Q: The target is an antibiotic biosynthesis monooxygenase from Pseudomonadota, perhaps just one domain of it.
Target sequence: MKKYHFLAFACKDIISSDHCLPATLARGGPPFRGKTVTVEYIRYVLNRHSGEELVAAYRVAAENLRAAPECLAYELTRCEEDPNSYVLRIRWTSTSDHLQKFRKGPHFPPFFAAIKPFVDEIAEMRHYADTGVAWQR
Starting binder, a minibinder of 83 residues: MKLEEAIQRFADEDYENGLTEEEVKDAFLHILYMAMGSHGTGPGPKEIFKNPEFYRELLETQKDPVRRKAIEIMLEVAEEAQQ

The two are predicted to dock like this:
Amino acid sequence: MKKYHFLAFACKDIISSDHCLPATLARGGPPFRGKTVTVEYIRYVLNRHSGEELVAAYRVAAENLRAAPECLAYELTRCEEDPNSYVLRIRWTSTSDHLQKFRKGPHFPPFFAAIKPFVDEIAEMRHYADTGVAWQR
Amino acid sequence: MKLEEAIQRFADEDYENGLTEEEVKDAFLHILYMAMGSHGTGPGPKEIFKNPEFYRELLETQKDPVRRKAIEIMLEVAEEAQQ
Repeated sequence: MKKYHFLAFACKDIISSDHCLPATLARGGPPFRGKTVTVEYIRYVLNRHSGEELVAAYRVAAENLRAAPECLAYELTRCEEDPNSYVLRIRWTSTSDHLQKFRKGPHFPPFFAAIKPFVDEIAEMRHYADTGVAWQR
Repeated sequence: MKLEEAIQRFADEDYENGLTEEEVKDAFLHILYMAMGSHGTGPGPKEIFKNPEFYRELLETQKDPVRRKAIEIMLEVAEEAQQ
């Protein structure tokens, strides 16, 4: 038996999902205007690991987020209605800084090493722009 | 070539080279992770796996030989998808 078949099935599920818009639909959006803050949401739907394992991994991984100046904030929350679902929310100085500085910088390898066991349990990963609708007590 | 066949080809070709399950898993989990969040305005993960430039950019900075091999195989998959 080829011991790598589970990787093929995991990748197939992600490729088959509609996590992102088709290229033609994505082309109609407004262009980015310089560096603007973005919020990244990474949704996990756990099926092989416990929530305690994910939380423990992110306590380690978060050290590398905190160390990166392009990371402005992070939080990991658990869905109360579906306890196997978690969302990591990260504020970045910009999408470009996330992809071109963090992912290419010295803090990404140890960050990735800490969360690597859970990558095939990620159901969604997207960036969201500020709309101006926000308030905090 | 389908993604399942590319992974299987990588596993088959490198089985005789003594790669561990962890090394193969690392290489493809890395590609998967990079694809899921790689665009600001570009295509989503499905179209990213078909985009040769995504893999060429990964190769510019990746130094690990096992990861480079997996990226190169996936580049072949993406180049075939463009034809």
What should a reader know about the evidence?

A: Structures and binding effects alike are a prediction model's estimates, presumably reasonable ones, and none has been measured.

Q: Each round is compared with the working design, which for now is the starting binder. Round one is Leu29Gln + His30Asp. Is it likely to make the binder stickier toward the target?

A: No, likely far less sticky, so the working design stays as it is. Both residues sit on the binder's second helix. Leu29 packs on the target's Leu7, Lys116 and Val119, and His30 on its Phe112. With the substitutions, the model can't settle on a binding arrangement. A likely reason is that polar Gln and charged Asp suit this largely nonpolar surface poorly.

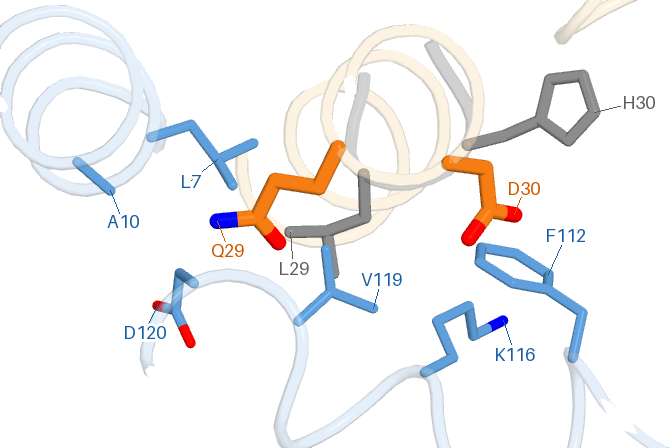
Leu29Gln + His30Asp laid onto the earlier pose, near target residues Leu7, Phe112, Lys116 and Val119, with old side chains gray, new ones orange and the target blue. These views use one predicted model apiece and draw its polar contacts as dashes; the text goes by what most predictions agree on, which may be fewer bonds.

Q: Would Met34Arg be a gain or a loss for binding to the target?

A: A loss, and a large one by prediction; Met34 is kept. On helix 2, Met34 packs on the target's Arg103 and Phe108, while its backbone hydrogen-bonds to Arg103. The Arg34 variant has no reliably predicted placement. Probably the new positive charge is unwelcome beside the target's own Arg103.

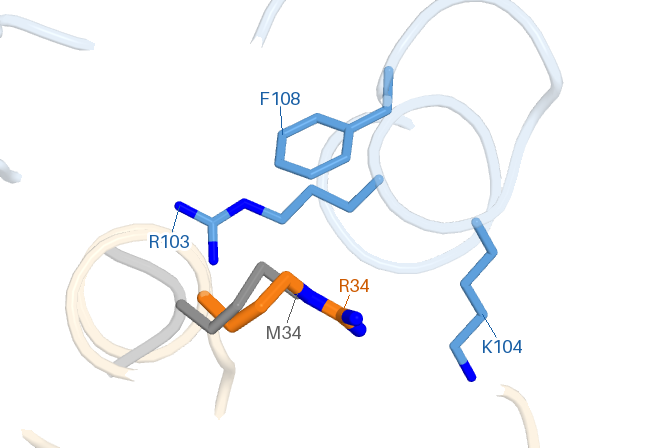
Met34Arg laid onto the earlier pose, near target residues Arg103, Lys104 and Phe108.

Q: Would you keep the His39Leu + Pro43Phe variant or drop it?

A: Drop it; predicted binding suffers. Both positions are in the loop after helix 2. His39 packs on the target's Cys20, and Leu39 finds no lasting partner. Pro43 touches nothing steadily, whereas Phe43 packs on Asp120 and its backbone pairs with that of Ile122. The binder also takes up a different pose, so the contacts don't show which substitution does the harm. The working design is unchanged.

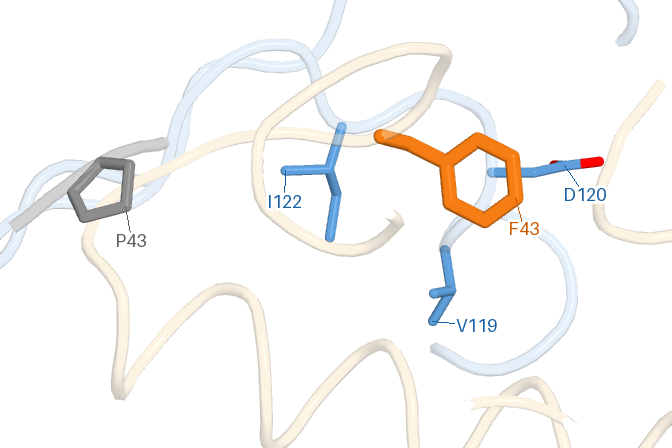
Pro43Phe in the new pose, with the old binder laid onto it, near target residues Val119, Asp120 and Ile122.

Q: For a report, in short: what is the expected effect of Lys25Met + Asp26Trp on binding?

A: Expected to diminish binding severely, so neither is carried forward. On helix 2, Lys25 packs on the target's Phe6 and Leu7, and Asp26 forms a salt bridge with its Lys116. The variant's pose can't be predicted with confidence. Perhaps bulky, mostly nonpolar Trp is a poor replacement for a small, charged partner to Lys116, though Met25 may share the blame.

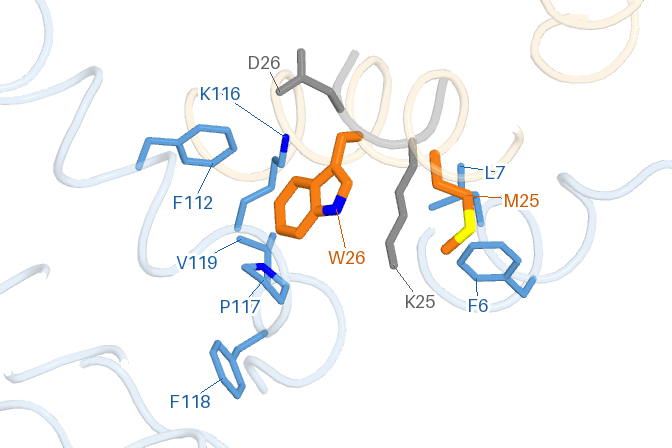
Lys25Met + Asp26Trp laid onto the earlier pose, near target residues Phe6, Leu7 and Lys116.

Q: Quick sanity check on Met36Pro + Gly37Glu: gain, loss, or wash?

A: Loss, predicted to be large; the working design stands. Near the end of helix 2, Met36 packs on the target's Ile14, Ile122 and Met125, while Gly37 only grazes Leu99, Arg103, Met125 and His127. No dependable pose emerges for the variant. Proline generally fits badly within a helix, which may be the main trouble, but Glu37 can't be cleared.

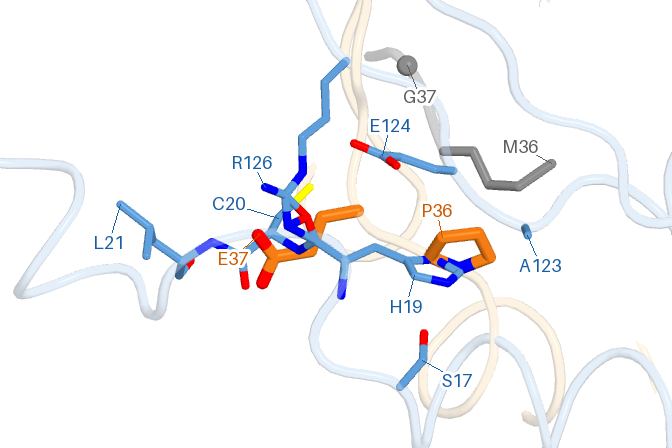
Met36Pro + Gly37Glu laid onto the earlier pose, with target residues including His19, Leu21 and Glu124.

Q: Does the Leu29Ile + Gly37Lys variant lose or gain affinity relative to the working design?

A: It loses affinity, according to the prediction, and is set aside. Ile29 still packs on the target's Lys116 and picks up Phe112, but gives up Leu7 and Val119. Lys37 packs on Phe108. The pose shifts: the binder's Lys25 gains a salt bridge with the target's Asp120, while His30 loses Phe112 and Tyr33 loses Arg103. One possible reason is crowding at position 37, where glycine has no side chain.

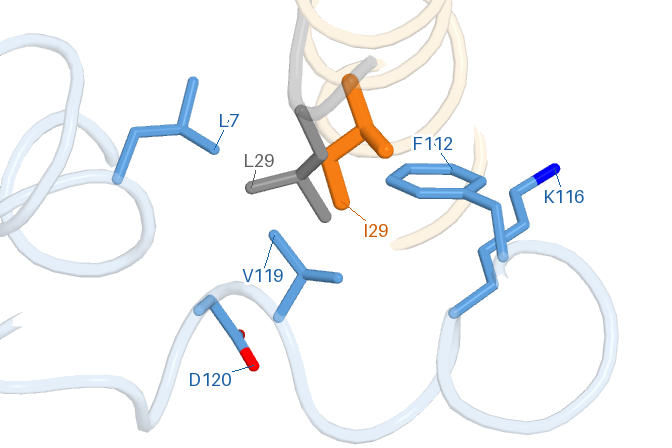
Leu29Ile, near target residues Leu7, Phe112, Lys116 and Val119.

Q: Is Gln8Glu + Met36Ile likely to make the binder stickier toward the target?

A: No, likely less sticky, so both original residues remain. On helix 1, Gln8 packs on the target's Lys2; Glu8 instead packs on and hydrogen-bonds to His5. Ile36 keeps Met36's contacts with Ile14 and Met125 but loses Ile122. Shorter, branched Ile may simply fill this pocket less well than Met, though Glu8 could also contribute.

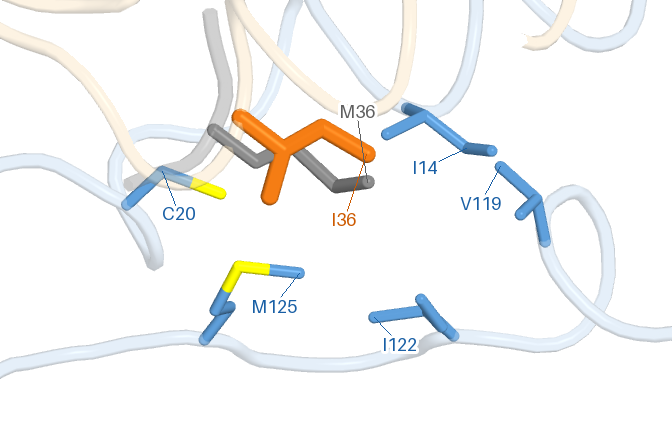
Met36Ile, near target residues Ile14, Ile122 and Met125.

Q: Would Glu21Asn be a gain or a loss for binding to the target?

A: Neither one, by prediction, and the working design keeps Glu21. This residue, at the start of helix 2, packs on the target's Lys3 and Tyr4, contacts that the shorter Asn21 doesn't hold. The pose shifts, and the binder's Thr61 and Arg67 now pack on Lys104 and Phe112. These gains may offset the losses.

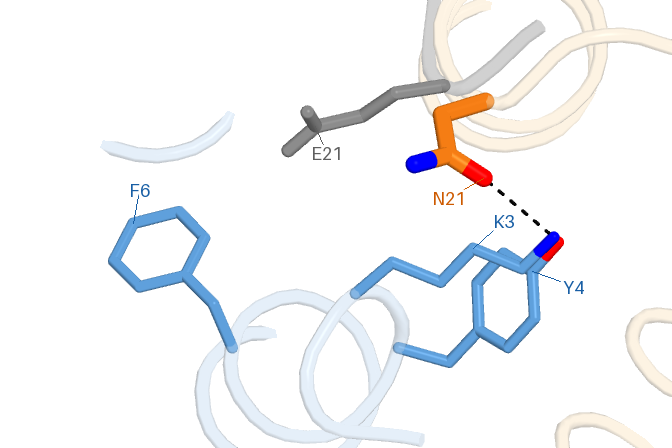
Glu21Asn, near target residues Lys3, Tyr4 and Phe6.

Q: Would you keep the Leu3Gln + Leu29Val variant or drop it?

A: Either way; predicted binding doesn't shift, and the working design is left alone. On helix 1, Leu3 packs on the target's Cys11 and Ile15, while Gln3 has no steady partner. Val29 keeps only Val119 of Leu29's three contacts. Helix 1 also loses touch with Ala8 and Lys12, but the binder's Glu60 gains a salt bridge with Lys104. New contacts on that side possibly make up for those lost.

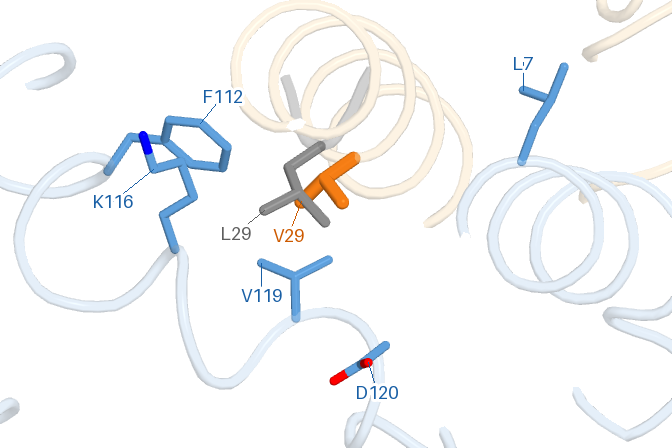
Leu29Val, near target residues Leu7, Lys116 and Val119.

Q: For the report again: what is the expected effect of Asp14Ala + His30Phe on binding?

A: Expected to enhance binding, so both substitutions join the working design. Position 14, on helix 1, has no steady target contact before or after. At position 30, His packs on the target's Phe112, and Phe packs on both Phe108 and Phe112. An aromatic, nonpolar side chain plausibly suits that pair of rings, but the two substitutions came together, so the credit can't be assigned.

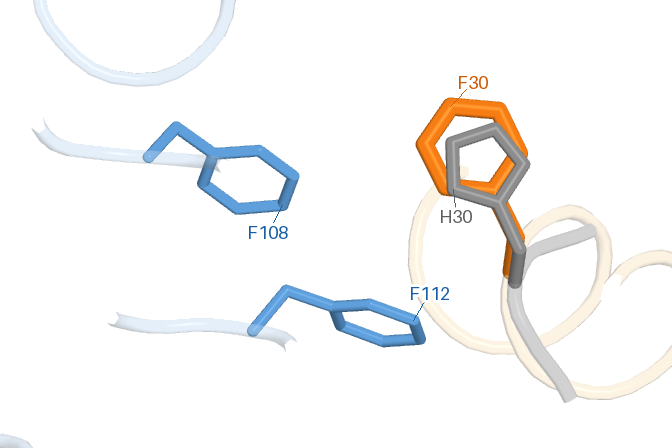
His30Phe, near target residues Phe108 and Phe112.

Q: Quick sanity check on Met34Glu + His39Gly: gain, loss, or wash?

A: Loss, as predicted; the working design keeps Met34 and His39. Glu34 forms a salt bridge with the target's Arg103 but gives up Met34's backbone hydrogen bond to Arg103 and its packing on Phe108. In the current pose His39 packs on Thr95 and His127, and Gly39 makes only slight contact. The new charge pairing apparently doesn't repay the lost contacts.

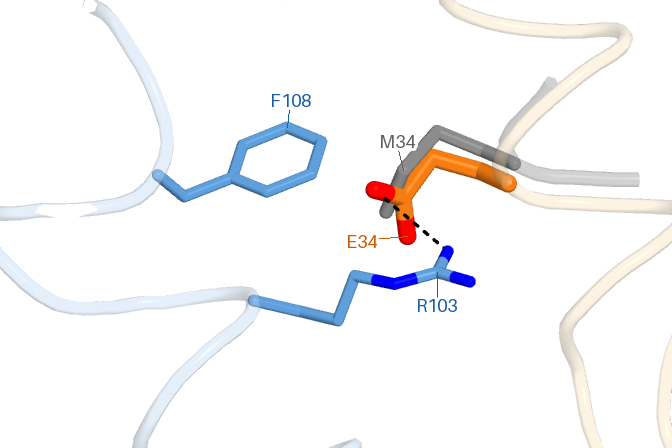
Met34Glu, near target residues Arg103 and Phe108.

Q: Relative to the working design, does the Tyr33Met + Met36Val variant lose or gain affinity?

A: It loses affinity, and the predicted drop is large, so neither is adopted. On helix 2, Tyr33 packs on seven target residues: Arg103, Phe108, Phe112, Ile115, Val119, Ile122 and Met125. Met33 no longer packs on Arg103, Phe108 or Ile122, though its backbone now hydrogen-bonds to Arg103. Val36 gains Ile14 but loses Cys20 and Ile122. Losing the broad aromatic ring is a plausible cause, with Val36 perhaps adding to it.

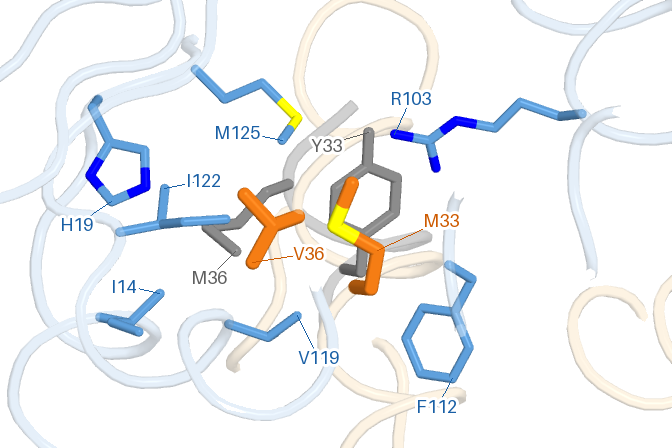
Tyr33Met + Met36Val, near target residues Arg103, Phe112, Ile122 and Met125.

Q: Is Asp26Trp + Tyr33Asn likely to make the binder stickier toward the target?

A: No, likely far less sticky, and the working design is retained. Asp26 has its salt bridge with the target's Lys116, and Tyr33 its wide set of mostly nonpolar neighbors. The model finds no trustworthy pose for the variant. Small, polar Asn probably can't fill the space of an aromatic ring, but Trp26 may also be at fault.

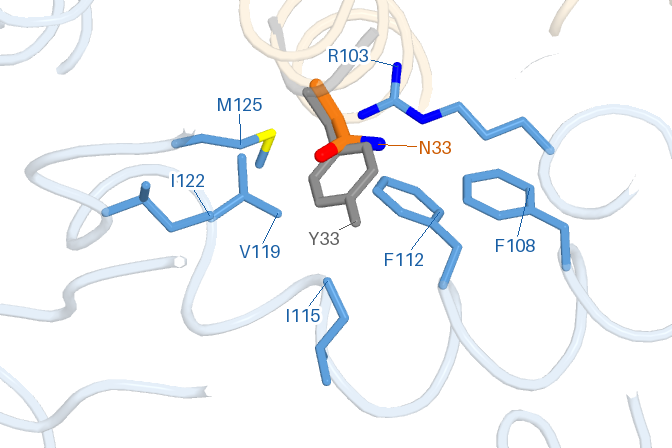
Tyr33Asn laid onto the earlier pose, near target residues Phe108, Phe112, Ile115 and Met125.

Q: Would Asp26Asn + Tyr33Phe be a gain or a loss for binding to the target?

A: Neither one, on the prediction, so Asp26 and Tyr33 stay. Asn26 replaces the salt bridge with a hydrogen bond to the target's Lys116 and also packs on it. Phe33 keeps all seven of Tyr33's packing partners. That suggests the ring matters more here than the hydroxyl that Phe lacks.

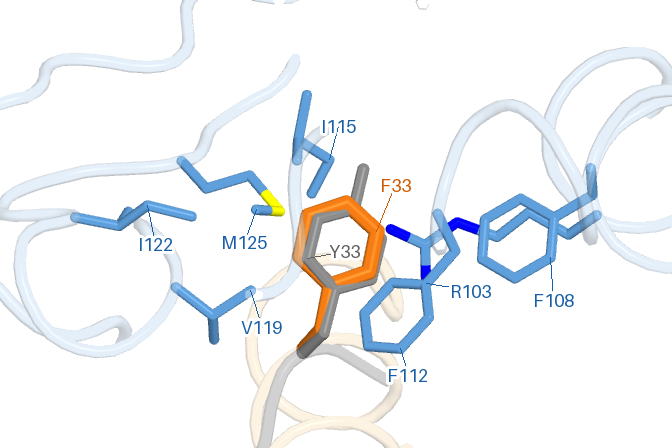
Tyr33Phe, near target residues Arg103, Phe108, Phe112 and Met125.

Q: Would you keep the Gln8Trp variant or drop it?

A: Either way; binding isn't predicted to shift, and the working design keeps Gln8. In the current pose, Gln8 packs on and hydrogen-bonds to the target's Tyr4. Trp8 gives that up and merely brushes Leu7, while the binder's Phe28 gains packing on Phe6. The gain and the loss may roughly cancel.

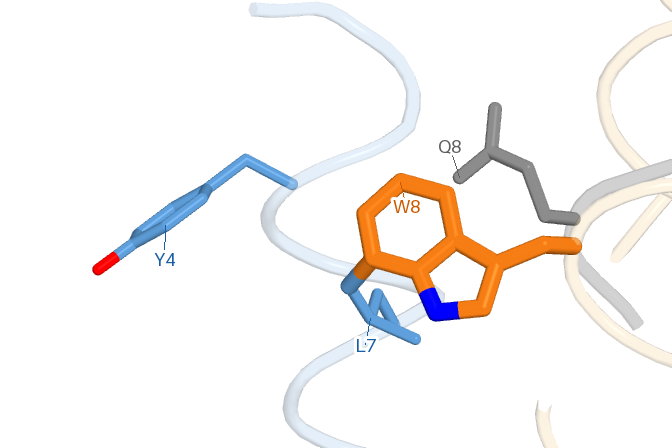
Gln8Trp, near target residues Tyr4 and Leu7.

Q: One more line for the report: what is the expected effect of Ile7Leu on binding?

A: Expected to enhance binding, so Leu7 enters the working design beside Ala14 and Phe30. On helix 1, Ile7 packs on the target's Cys11, while Leu7 has only light contact with the target's Leu7, Cys11 and Ile15. Elsewhere, the backbone of the binder's Gly37 gains a hydrogen bond to Arg103. The local contacts don't explain the improvement.

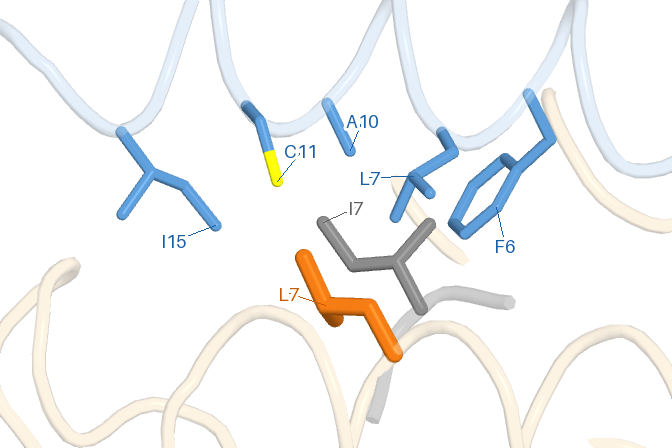
Ile7Leu, near target residues Leu7, Cys11 and Ile15.

Q: Quick sanity check on Gln8His + Gly44Asn: gain, loss, or wash?

A: Gain, by prediction, and both are carried forward. Neither original residue has a steady target contact in the current pose. His8 packs on the target's Leu7. In the loop, Asn44 hydrogen-bonds to Thr24 through both its backbone and its side chain. Those polar links are a plausible source of the gain, but His8 arrived at the same time. Two contacts disappear: Met36 with Cys20, and Pro45 with Ile15.

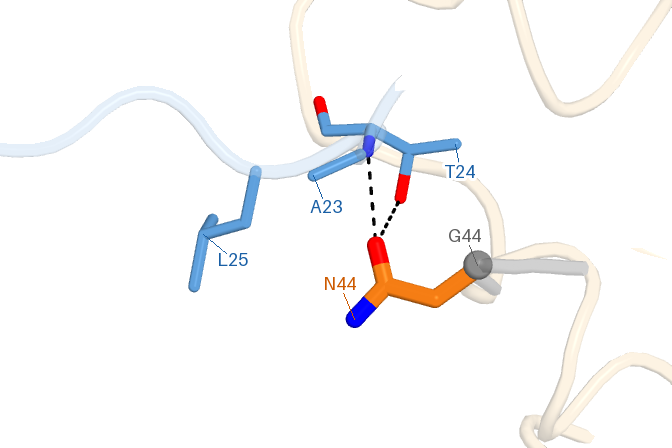
Gly44Asn, near target residues Ala23, Thr24 and Leu25.

Q: Which design ends up best, and how does it compare with the start?

A: The last working design, carrying Ile7Leu, Gln8His, Asp14Ala, His30Phe and Gly44Asn. It is predicted to bind far better than the starting binder, with a confidently modelled interface.
Final binder: MKLEEALHRFADEAYENGLTEEEVKDAFLFILYMAMGSHGTGPNPKEIFKNPEFYRELLETQKDPVRRKAIEIMLEVAEEAQQ

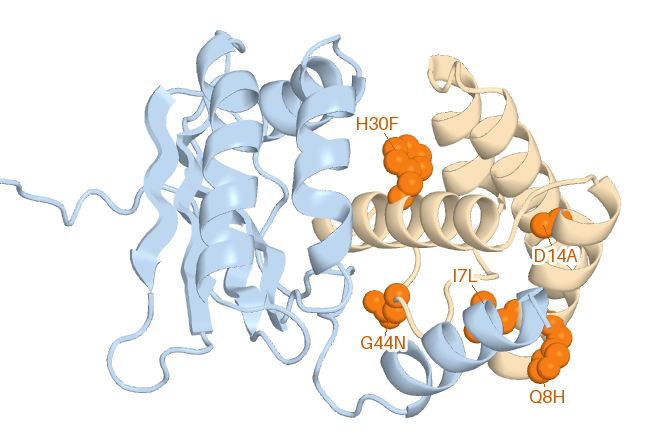
The whole final complex, target pale blue and binder pale orange, with the side chains that differ from the start as orange spheres.

Q: What, then, does this target want from a binder?

A: The predictions favor a mostly nonpolar helix 2 laid against the target's Phe108, Phe112, Val119, Ile122 and Met125. Position 33 wants an aromatic ring: Phe holds level with Tyr, while the variants with Met or Asn fall far behind, though each had a partner substitution. Position 34 favors uncharged Met; Arg fails badly on its own, and Glu does worse alongside Gly39. Met also looks best at 36, where Ile, Val and Pro all appear in weaker pairs.

Phe at 30 is promising beside the target's two Phe rings, and Asp there is best avoided, but both were tested in pairs. Position 29 suits a nonpolar side chain: the Val pair holds level, the Ile pair slips and the Gln pair collapses. Position 26 needs a small polar or acidic partner for Lys116; both pairs with Trp fail. Gly37 is best left alone, since the pairs with Glu and Lys both lose.

At the edges there is more freedom. Glu21 tolerates Asn, and position 8 tolerates Trp. Leu at 7 helps by itself, for reasons the contacts leave open. In the loop, Asn44 is a sensible choice for hydrogen bonding to Thr24, although its share of the gain remains unproven.